# Designing a helical minibinder against a YgiT-type zinc finger protein

A tyrosine on a target helix marks this binding site, with a valine and a phenylalanine beside it and charged side chains around the rim. The target is a bacterial YgiT-type zinc finger domain-containing protein, possibly one domain of it, and the binder has 75 residues in three helices. All structures and outcomes described here are computed, and none comes from an experiment.

Target sequence: MMTQCYFCKGKVMRQKVKVDFRWGTKLKVIESVPAGVCQQCGEKYFDSAVYKAMEKLASSRAKPAARLTVDVMKFKMGGAQ

Starting binder sequence: SRDENVYAHIKYKAGDLTNQVRRNPLSPAAKADFERKLRILERKYGALDPRAVAPRDLREGLRALRELGRAIAAQ

Modelled complex:
Amino acid sequence: MMTQCYFCKGKVMRQKVKVDFRWGTKLKVIESVPAGVCQQCGEKYFDSAVYKAMEKLASSRAKPAARLTVDVMKFKMGGAQ
Amino acid sequence: SRDENVYAHIKYKAGDLTNQVRRNPLSPAAKADFERKLRILERKYGALDPRAVAPRDLREGLRALRELGRAIAAQ
Repeated sequence: MMTQCYFCKGKVMRQKVKVDFRWGTKLKVIESVPAGVCQQCGEKYFDSAVYKAMEKLASSRAKPAARLTVDVMKFKMGGAQ
Repeated sequence: SRDENVYAHIKYKAGDLTNQVRRNPLSPAAKADFERKLRILERKYGALDPRAVAPRDLREGLRALRELGRAIAAQ
């Protein structure tokens, strides 16, 4: 298990994270994923077995635990003036 | 293994950056440029055997993805 960040040499600690996982043109959210997270720069690291499990979940036809709706907003300066 | 874990990270990070490019309201030119750069990296590292990849190639891939992530965030 990685304990030191490749980029900044900060301490990497094990945490459960939420992952926005891209599968082809689809985006799936996978919760409670075990990851190493650099405490200095925030870089996330996954063991290969964990990553392969995410790929399998993302490609599966399993019923999702939930569905999320995400508003897409176009930026406007200062509102309607 | 450690090298397999680094390889998995490169694949994860390429997907994460693709999400950021598609999610952000980038100009069409910037979006195309970042997607092109991401495809080049995905092709290079997607074709490699994670058990045979040289550590230098893994470090270079991680650095390239981190630098690209910073460039995307600076938009």

That tyrosine is Y51. At the start, binder helix 1 lies against it and its neighbours, while helix 3 reaches target Y6 and F7. Each trial mutates the current lead, initially the starting design. Mutations always refer to the binder.

## Trial 1. Positions 10 and 16

I10→V and D16→R alter helix 1 residues that have no steady contact with the target. The pair is predicted to destabilize the complex. No reliable pose emerges, and the original contacts offer no explanation.

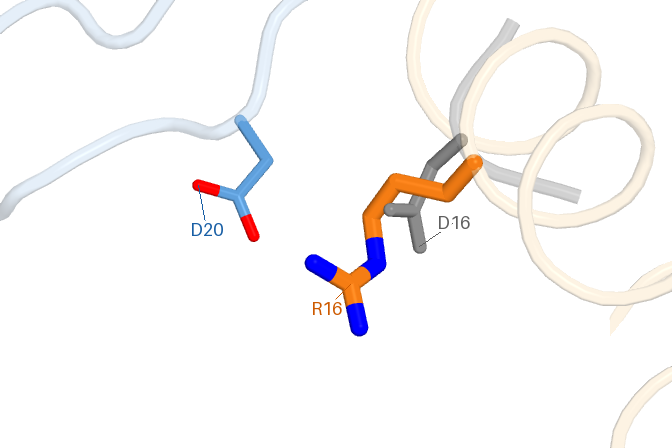
D16→R near target D20, with the old side chain in gray, the new one in orange and target residues in blue. In every panel, a dashed line is a polar contact in that particular model; the text follows the consensus of the predictions, so the two can differ.

## Trial 2. Positions 12 and 62

Y12→F removes the hydroxyl from a ring resting on target V19, F46 and Y51. L62→A shortens a helix 3 residue lying against target Y6 and F7. Together they are predicted to stabilize the complex, and the variant becomes the current lead.

F12 keeps the same partners, so this hydrophobic patch appears not to need the hydroxyl. A62 only grazes target F7, while binder R59 settles against target Y6. Either mutation could account for the gain.

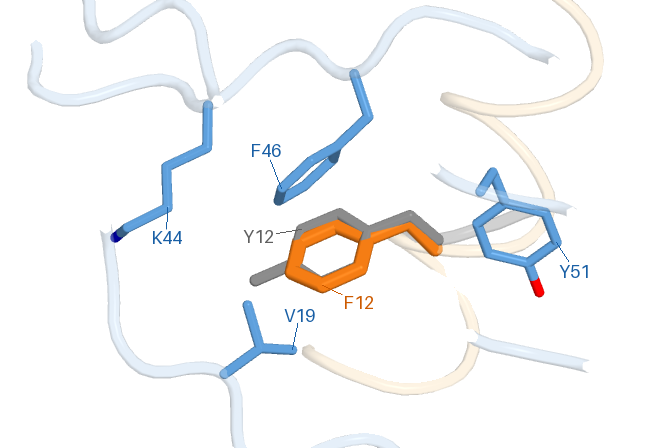
Y12→F with target V19, K44, F46 and Y51.

## Trial 3. Positions 2 and 11

R2→L changes a loop residue with no steady target contact. K11→L replaces a lysine that lies along target Y51 and forms a salt bridge with target E55. The prediction is a less stable complex, with no dependable pose. Leucine cannot pair with glutamate, a plausible cost, although R2→L may also contribute.

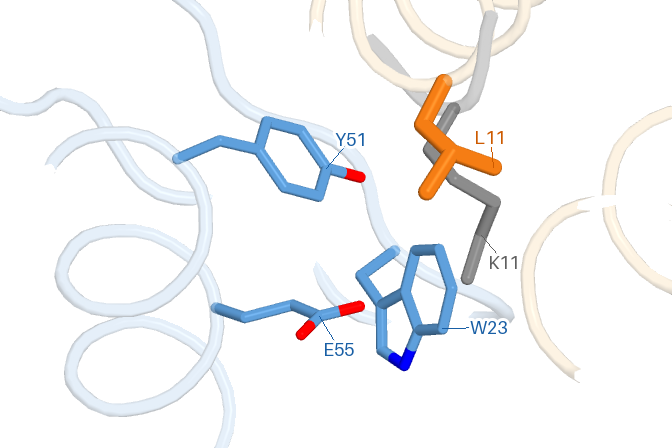
K11→L with target W23, Y51 and E55.

## Trial 4. Positions 19 and 44

N19→D puts a charge on a residue that hydrogen-bonds to target R22 and the backbone of target D20. It comes with K44→R, at a helix 2 position without steady contact. Predicted stability falls sharply, and the binder cannot be placed with confidence. Aspartate lacks the amide's hydrogen-bond donor and may be repelled by target D20, but its effect is not isolated.

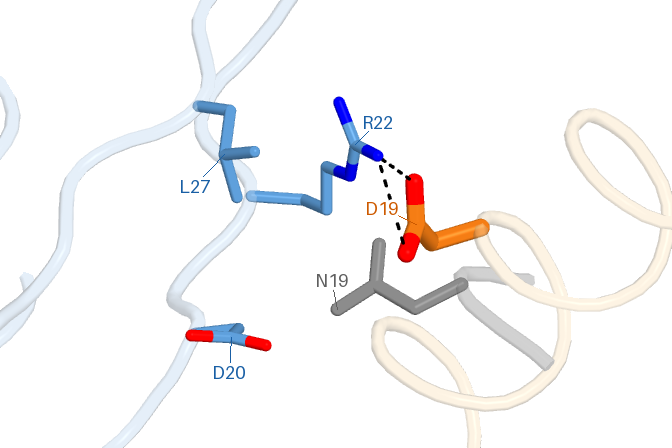
N19→D with target D20, R22 and L27.

## Trial 5. Positions 11 and 23

K11→R keeps the positive charge beside target Y51 and E55, while R23→Y replaces an arginine salt-bridged to target D20. These mutations are predicted to destabilize the complex greatly, leaving the pose uncertain. Losing the charge pair with D20 is one possible cause.

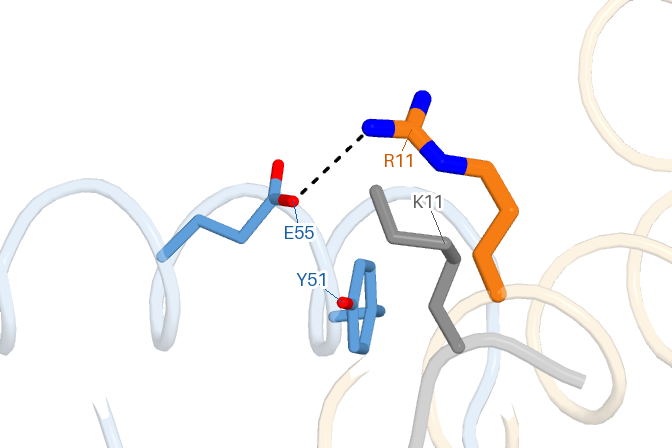
K11→R with target Y51 and E55.

## Trial 6. Positions 5 and 18

N5→S shortens a residue that touches target D47 and hydrogen-bonds to the backbone of target S48. T18→Q lengthens one resting on target R22. A large loss of stability is predicted, and no convincing pose is found. Serine may be too short to reach that backbone, or glutamine may fit poorly beside R22.

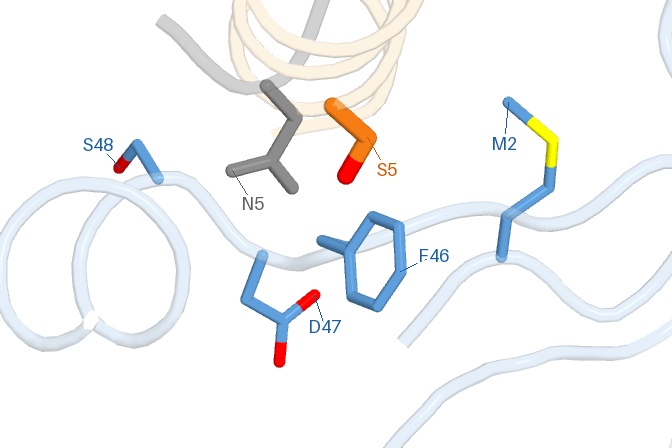
N5→S with target M2, F46, D47 and S48.

## Trial 7. Positions 11 and 12

K11→R, at the contact with target Y51 and E55, is now paired with F12→W, at the contact with target V19, F46 and Y51. The combination is predicted to stabilize the complex and becomes the current lead.

Both residues keep their partners. The larger indole may cover more of the hydrophobic patch, while arginine preserves the salt bridge. Because R11 is accommodated here, R23→Y becomes the likelier cause of the loss in trial 5.

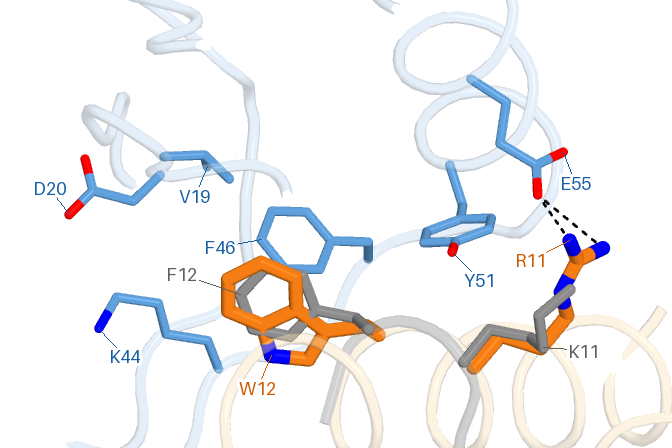
F12→W and K11→R with target V19, D20, K44, F46, Y51 and E55.

## Trial 8. Positions 13 and 21

K13→A removes a lysine salt-bridged to target E43, and V21→A trims a residue with no steady target contact. The complex is predicted to be far less stable, and its geometry is unresolved. Alanine leaves position 13 with no polar side chain to offer the target, which may matter.

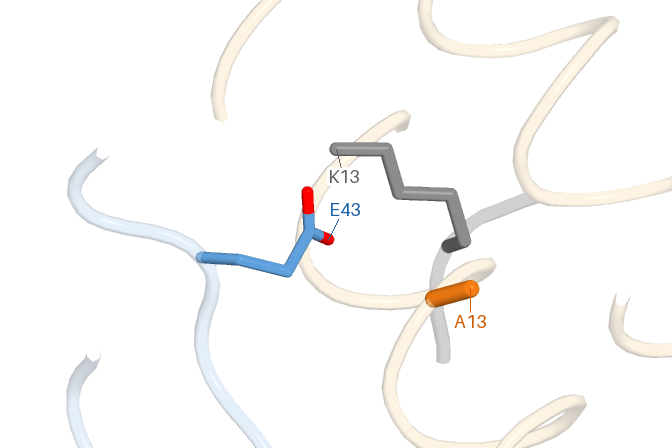
K13→A with target E43, the variant overlaid on the earlier design's pose.

## Trial 9. Positions 19 and 62

N19→E replaces the amide bonded to target R22 and the D20 backbone. A62→K lengthens a residue that only brushes target F7. The two are predicted to destabilize the complex.

E19 touches target R22 and L27 without the former hydrogen bonds, and K62 rests on target Y6. Binder N5 gains a hydrogen bond to target D47, W12 reaches target F21, and E42 pairs with target R22. However, binder R23 and R66 lose salt bridges to target D20 and E43, respectively, and R59 leaves target Y6. The lost interactions may outweigh the new ones.

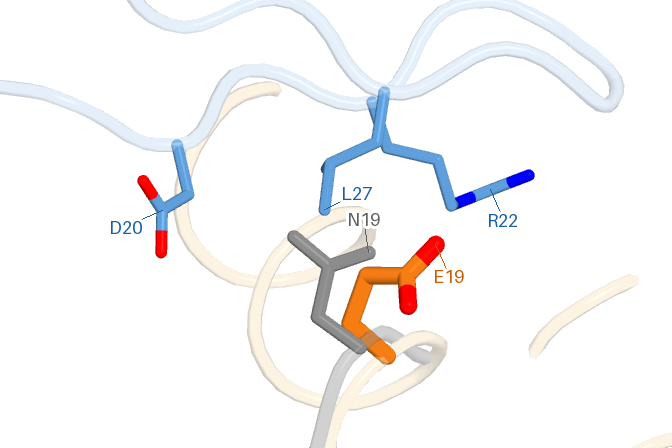
N19→E with target D20, R22 and L27.

## Trial 10. Positions 5, 21 and 67

N5→D places a negative charge on the residue touching target D47 and the S48 backbone. V21→A and E67→Q change residues with no steady target contact. This set is predicted to stabilize the complex greatly, and all three pass into the current lead.

D5 keeps the backbone bond and adds another hydrogen bond to target S48, despite the like charge of D47. Aspartate suits the exposed backbone amides at the start of a helix, which may help here. The pose also shifts: binder H9, W12 and K13 gain contacts with target Y6, F21 and F7, respectively. Binder H9 and N19 lose their bonds to the target backbone, and T18 leaves target R22. No single mutation can take the credit, but the tolerance of A21 points toward K13→A as the problem in trial 8.

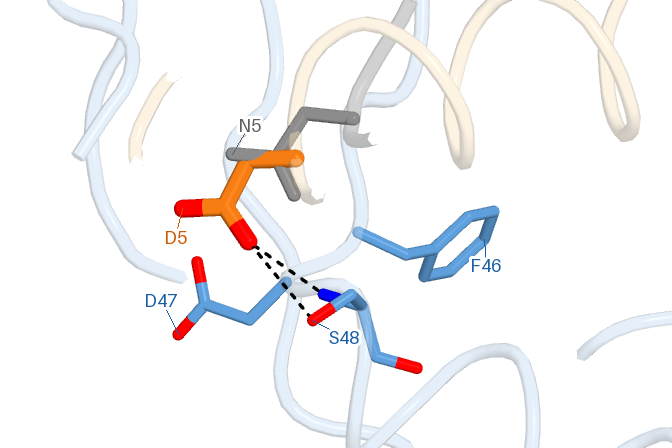
N5→D with target F46, D47 and S48.

## Trial 11. Positions 12 and 13

W12→Y shrinks the ring lying on target V19, F21, F46 and Y51. K13→A removes a side chain touching target F7 and paired with target E43. Strong destabilization is predicted, with no trustworthy pose. Reduced hydrophobic coverage could contribute, and alanine at 13 again accompanies a large loss.

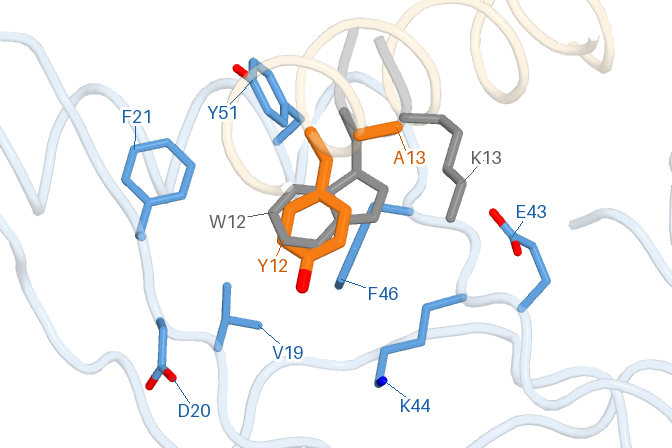
W12→Y and K13→A with target V19, D20, F21, E43, K44, F46 and Y51.

## Trial 12. Positions 11 and 30

R11→K restores lysine beside target Y51 and E55, and A30→R changes a helix 2 residue without steady contact. Predicted stability is essentially unchanged, so the current lead stays. K11 keeps both the ring contact and the salt bridge, while R30 finds no lasting partner. Either long, positive side chain seems to suit position 11.

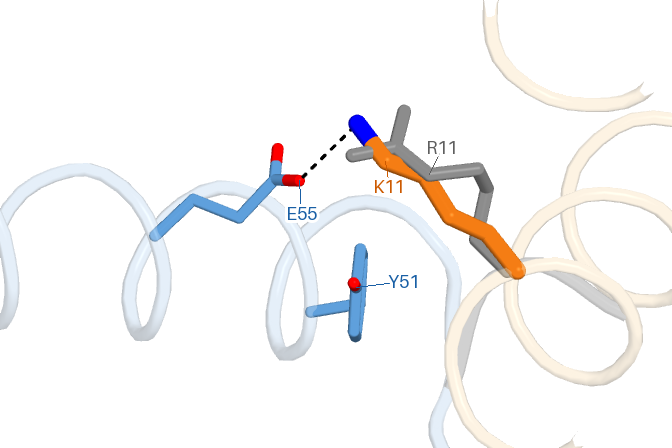
R11→K with target Y51 and E55.

## Trial 13. Positions 11 and 57

R11→K, again beside target Y51 and E55, comes with D57→G, which removes a helix 3 salt bridge to target K52. This pairing is predicted to destabilize the complex severely, and no firm pose results. Since K11 is tolerated in trial 12, D57→G is the likelier cause. Glycine gives up the charge and may also loosen the helix.

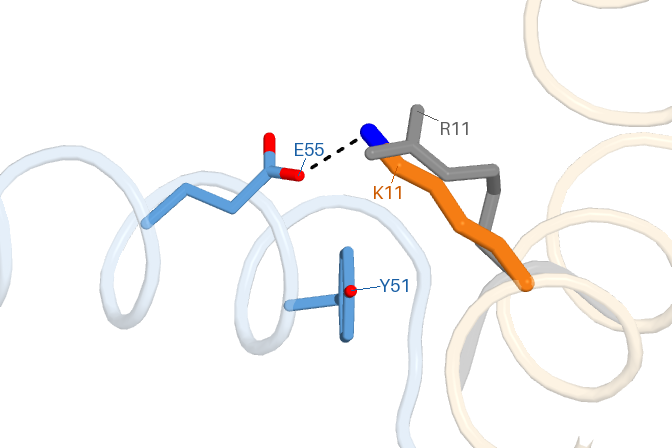
R11→K with target Y51 and E55.

## Trial 14. Positions 19 and 37

N19→Y and K37→W put aromatic rings in place of residues touching target R22 and F7, respectively. The variant is predicted to form a much less stable complex and has no well-defined pose. Either ring may be too bulky for its place.

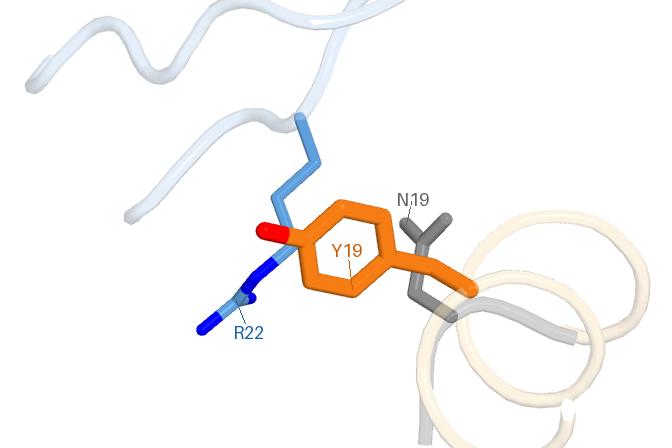
N19→Y with target R22.

## Trial 15. Positions 4 and 13

E4→I replaces a glutamate that scarcely reaches target S48. K13→N shortens the lysine that touches target F7 and pairs with target E43. The mutations are predicted to stabilize the complex and are carried into the current lead.

I4 sits against target S48, and N13 keeps the F7 contact while hydrogen-bonding to the backbone of target K44. Binder K37 takes over the salt bridge to target E43, although binder D16 now lies near that like charge. Binder H9 gains target M2 but loses F7 and its bond to E43, and D5 loses its extra bond to target S48. Position 13 thus seems able to do without a charge when it makes another polar contact, though I4 may share in the gain.

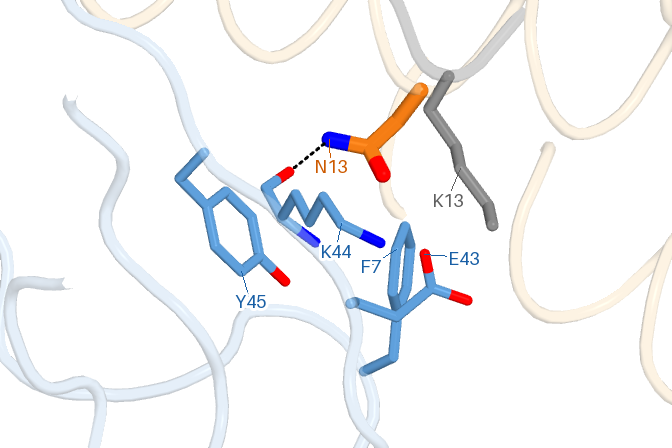
K13→N with target F7, E43, K44 and Y45.

## Trial 16. Positions 7 and 44

Y7→V replaces a binder ring that just reaches target K52, and K44→Y replaces a binder lysine resting on target Y6. The prediction shows no appreciable change in stability, and neither is kept. V7 has no steady contact, while Y44 still rests on target Y6, suggesting some latitude at both positions.

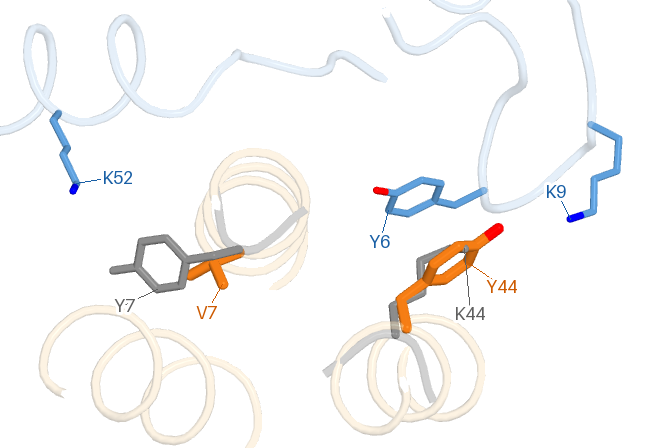
K44→Y and Y7→V with target Y6, K9 and K52.

## Trial 17. Positions 5 and 41

D5→N restores the amide beside target D47 and the S48 backbone. L41→H changes a helix 2 leucine lying against target F7. The complex is predicted to be greatly destabilized, with the binder's placement uncertain. Asparagine supports a pose in earlier leads, so a polar histidine against F7 is a reasonable suspect, although the reversal at 5 may also be costly.

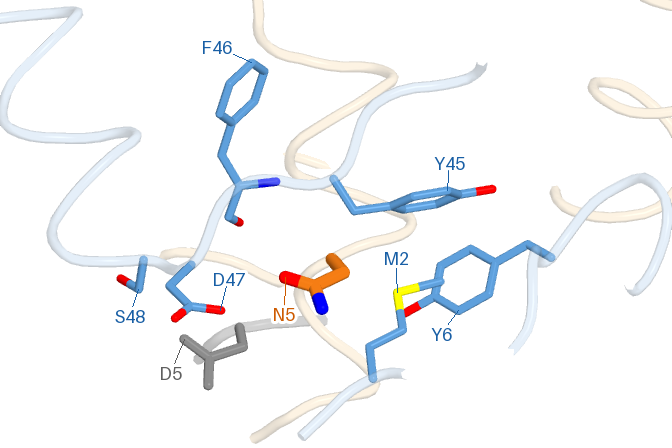
D5→N with target M2, Y6, Y45, F46, D47 and S48, the variant overlaid on the earlier design's pose.

## Trial 18. Positions 5 and 41

D5→E lengthens the acid bonded to the target S48 backbone, and L41→E puts a charge at the contact with target F7. A steep drop in stability is predicted, without a credible pose. Glutamate may be too long at 5 or costly to bury at 41, and these effects cannot be separated.

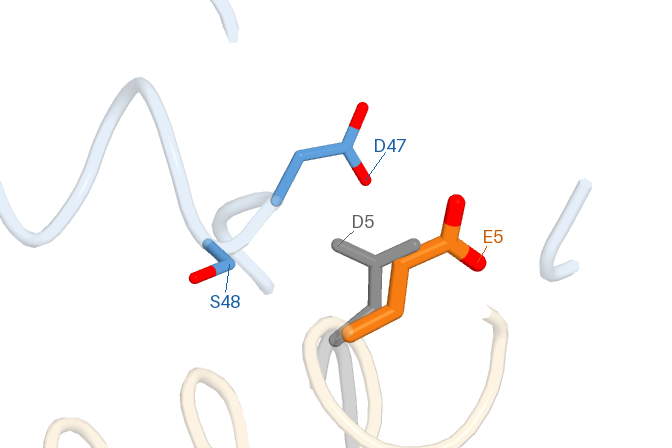
D5→E with target D47 and S48, the variant overlaid on the earlier design's pose.

## What the predictions favor

The best design is the lead from trial 15. It has a confidently modelled interface and is predicted to form a far more stable complex than the start. It carries E4→I, N5→D, K11→R, Y12→W, K13→N, V21→A, L62→A and E67→Q.

Final binder sequence: SRDIDVYAHIRWNAGDLTNQARRNPLSPAAKADFERKLRILERKYGALDPRAVAPRDLREGARALRQLGRAIAAQ

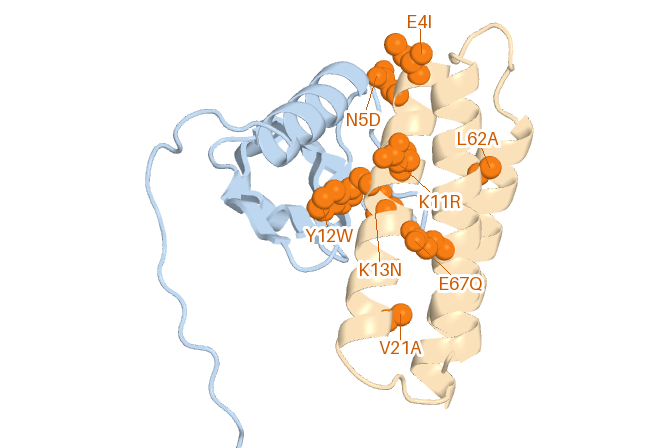
The final complex, with the target in pale blue, the binder in pale orange and side chains that differ from the start as orange spheres.

On helix 1, the predictions favor a large aromatic residue at position 12, with tryptophan covering target V19, F21, F46 and Y51. Position 11 suits arginine or lysine, lying along target Y51 and pairing with E55. Aspartate at 5 and asparagine at 13 supply short polar side chains that bond to the target backbone at S48 and K44. Binder I4 and A8 rest on target S48, and H9 sits among target M2, Y6 and Y45.

Helix 2 covers target Y6 and F7, with hydrophobic I40 and L41 flanked by R36, K37 and K44. Salt bridges from binder K37 to target E43 and from binder D57 to target K52 secure the rim.

Since mutations always come in combination, the cautions are inferences. The predictions argue against alanine at 13, polar residues at 41, glycine at 57, leucine at 11, serine or glutamate at 5, tyrosine at 23, tryptophan at 37, and an acid or tyrosine in place of N19.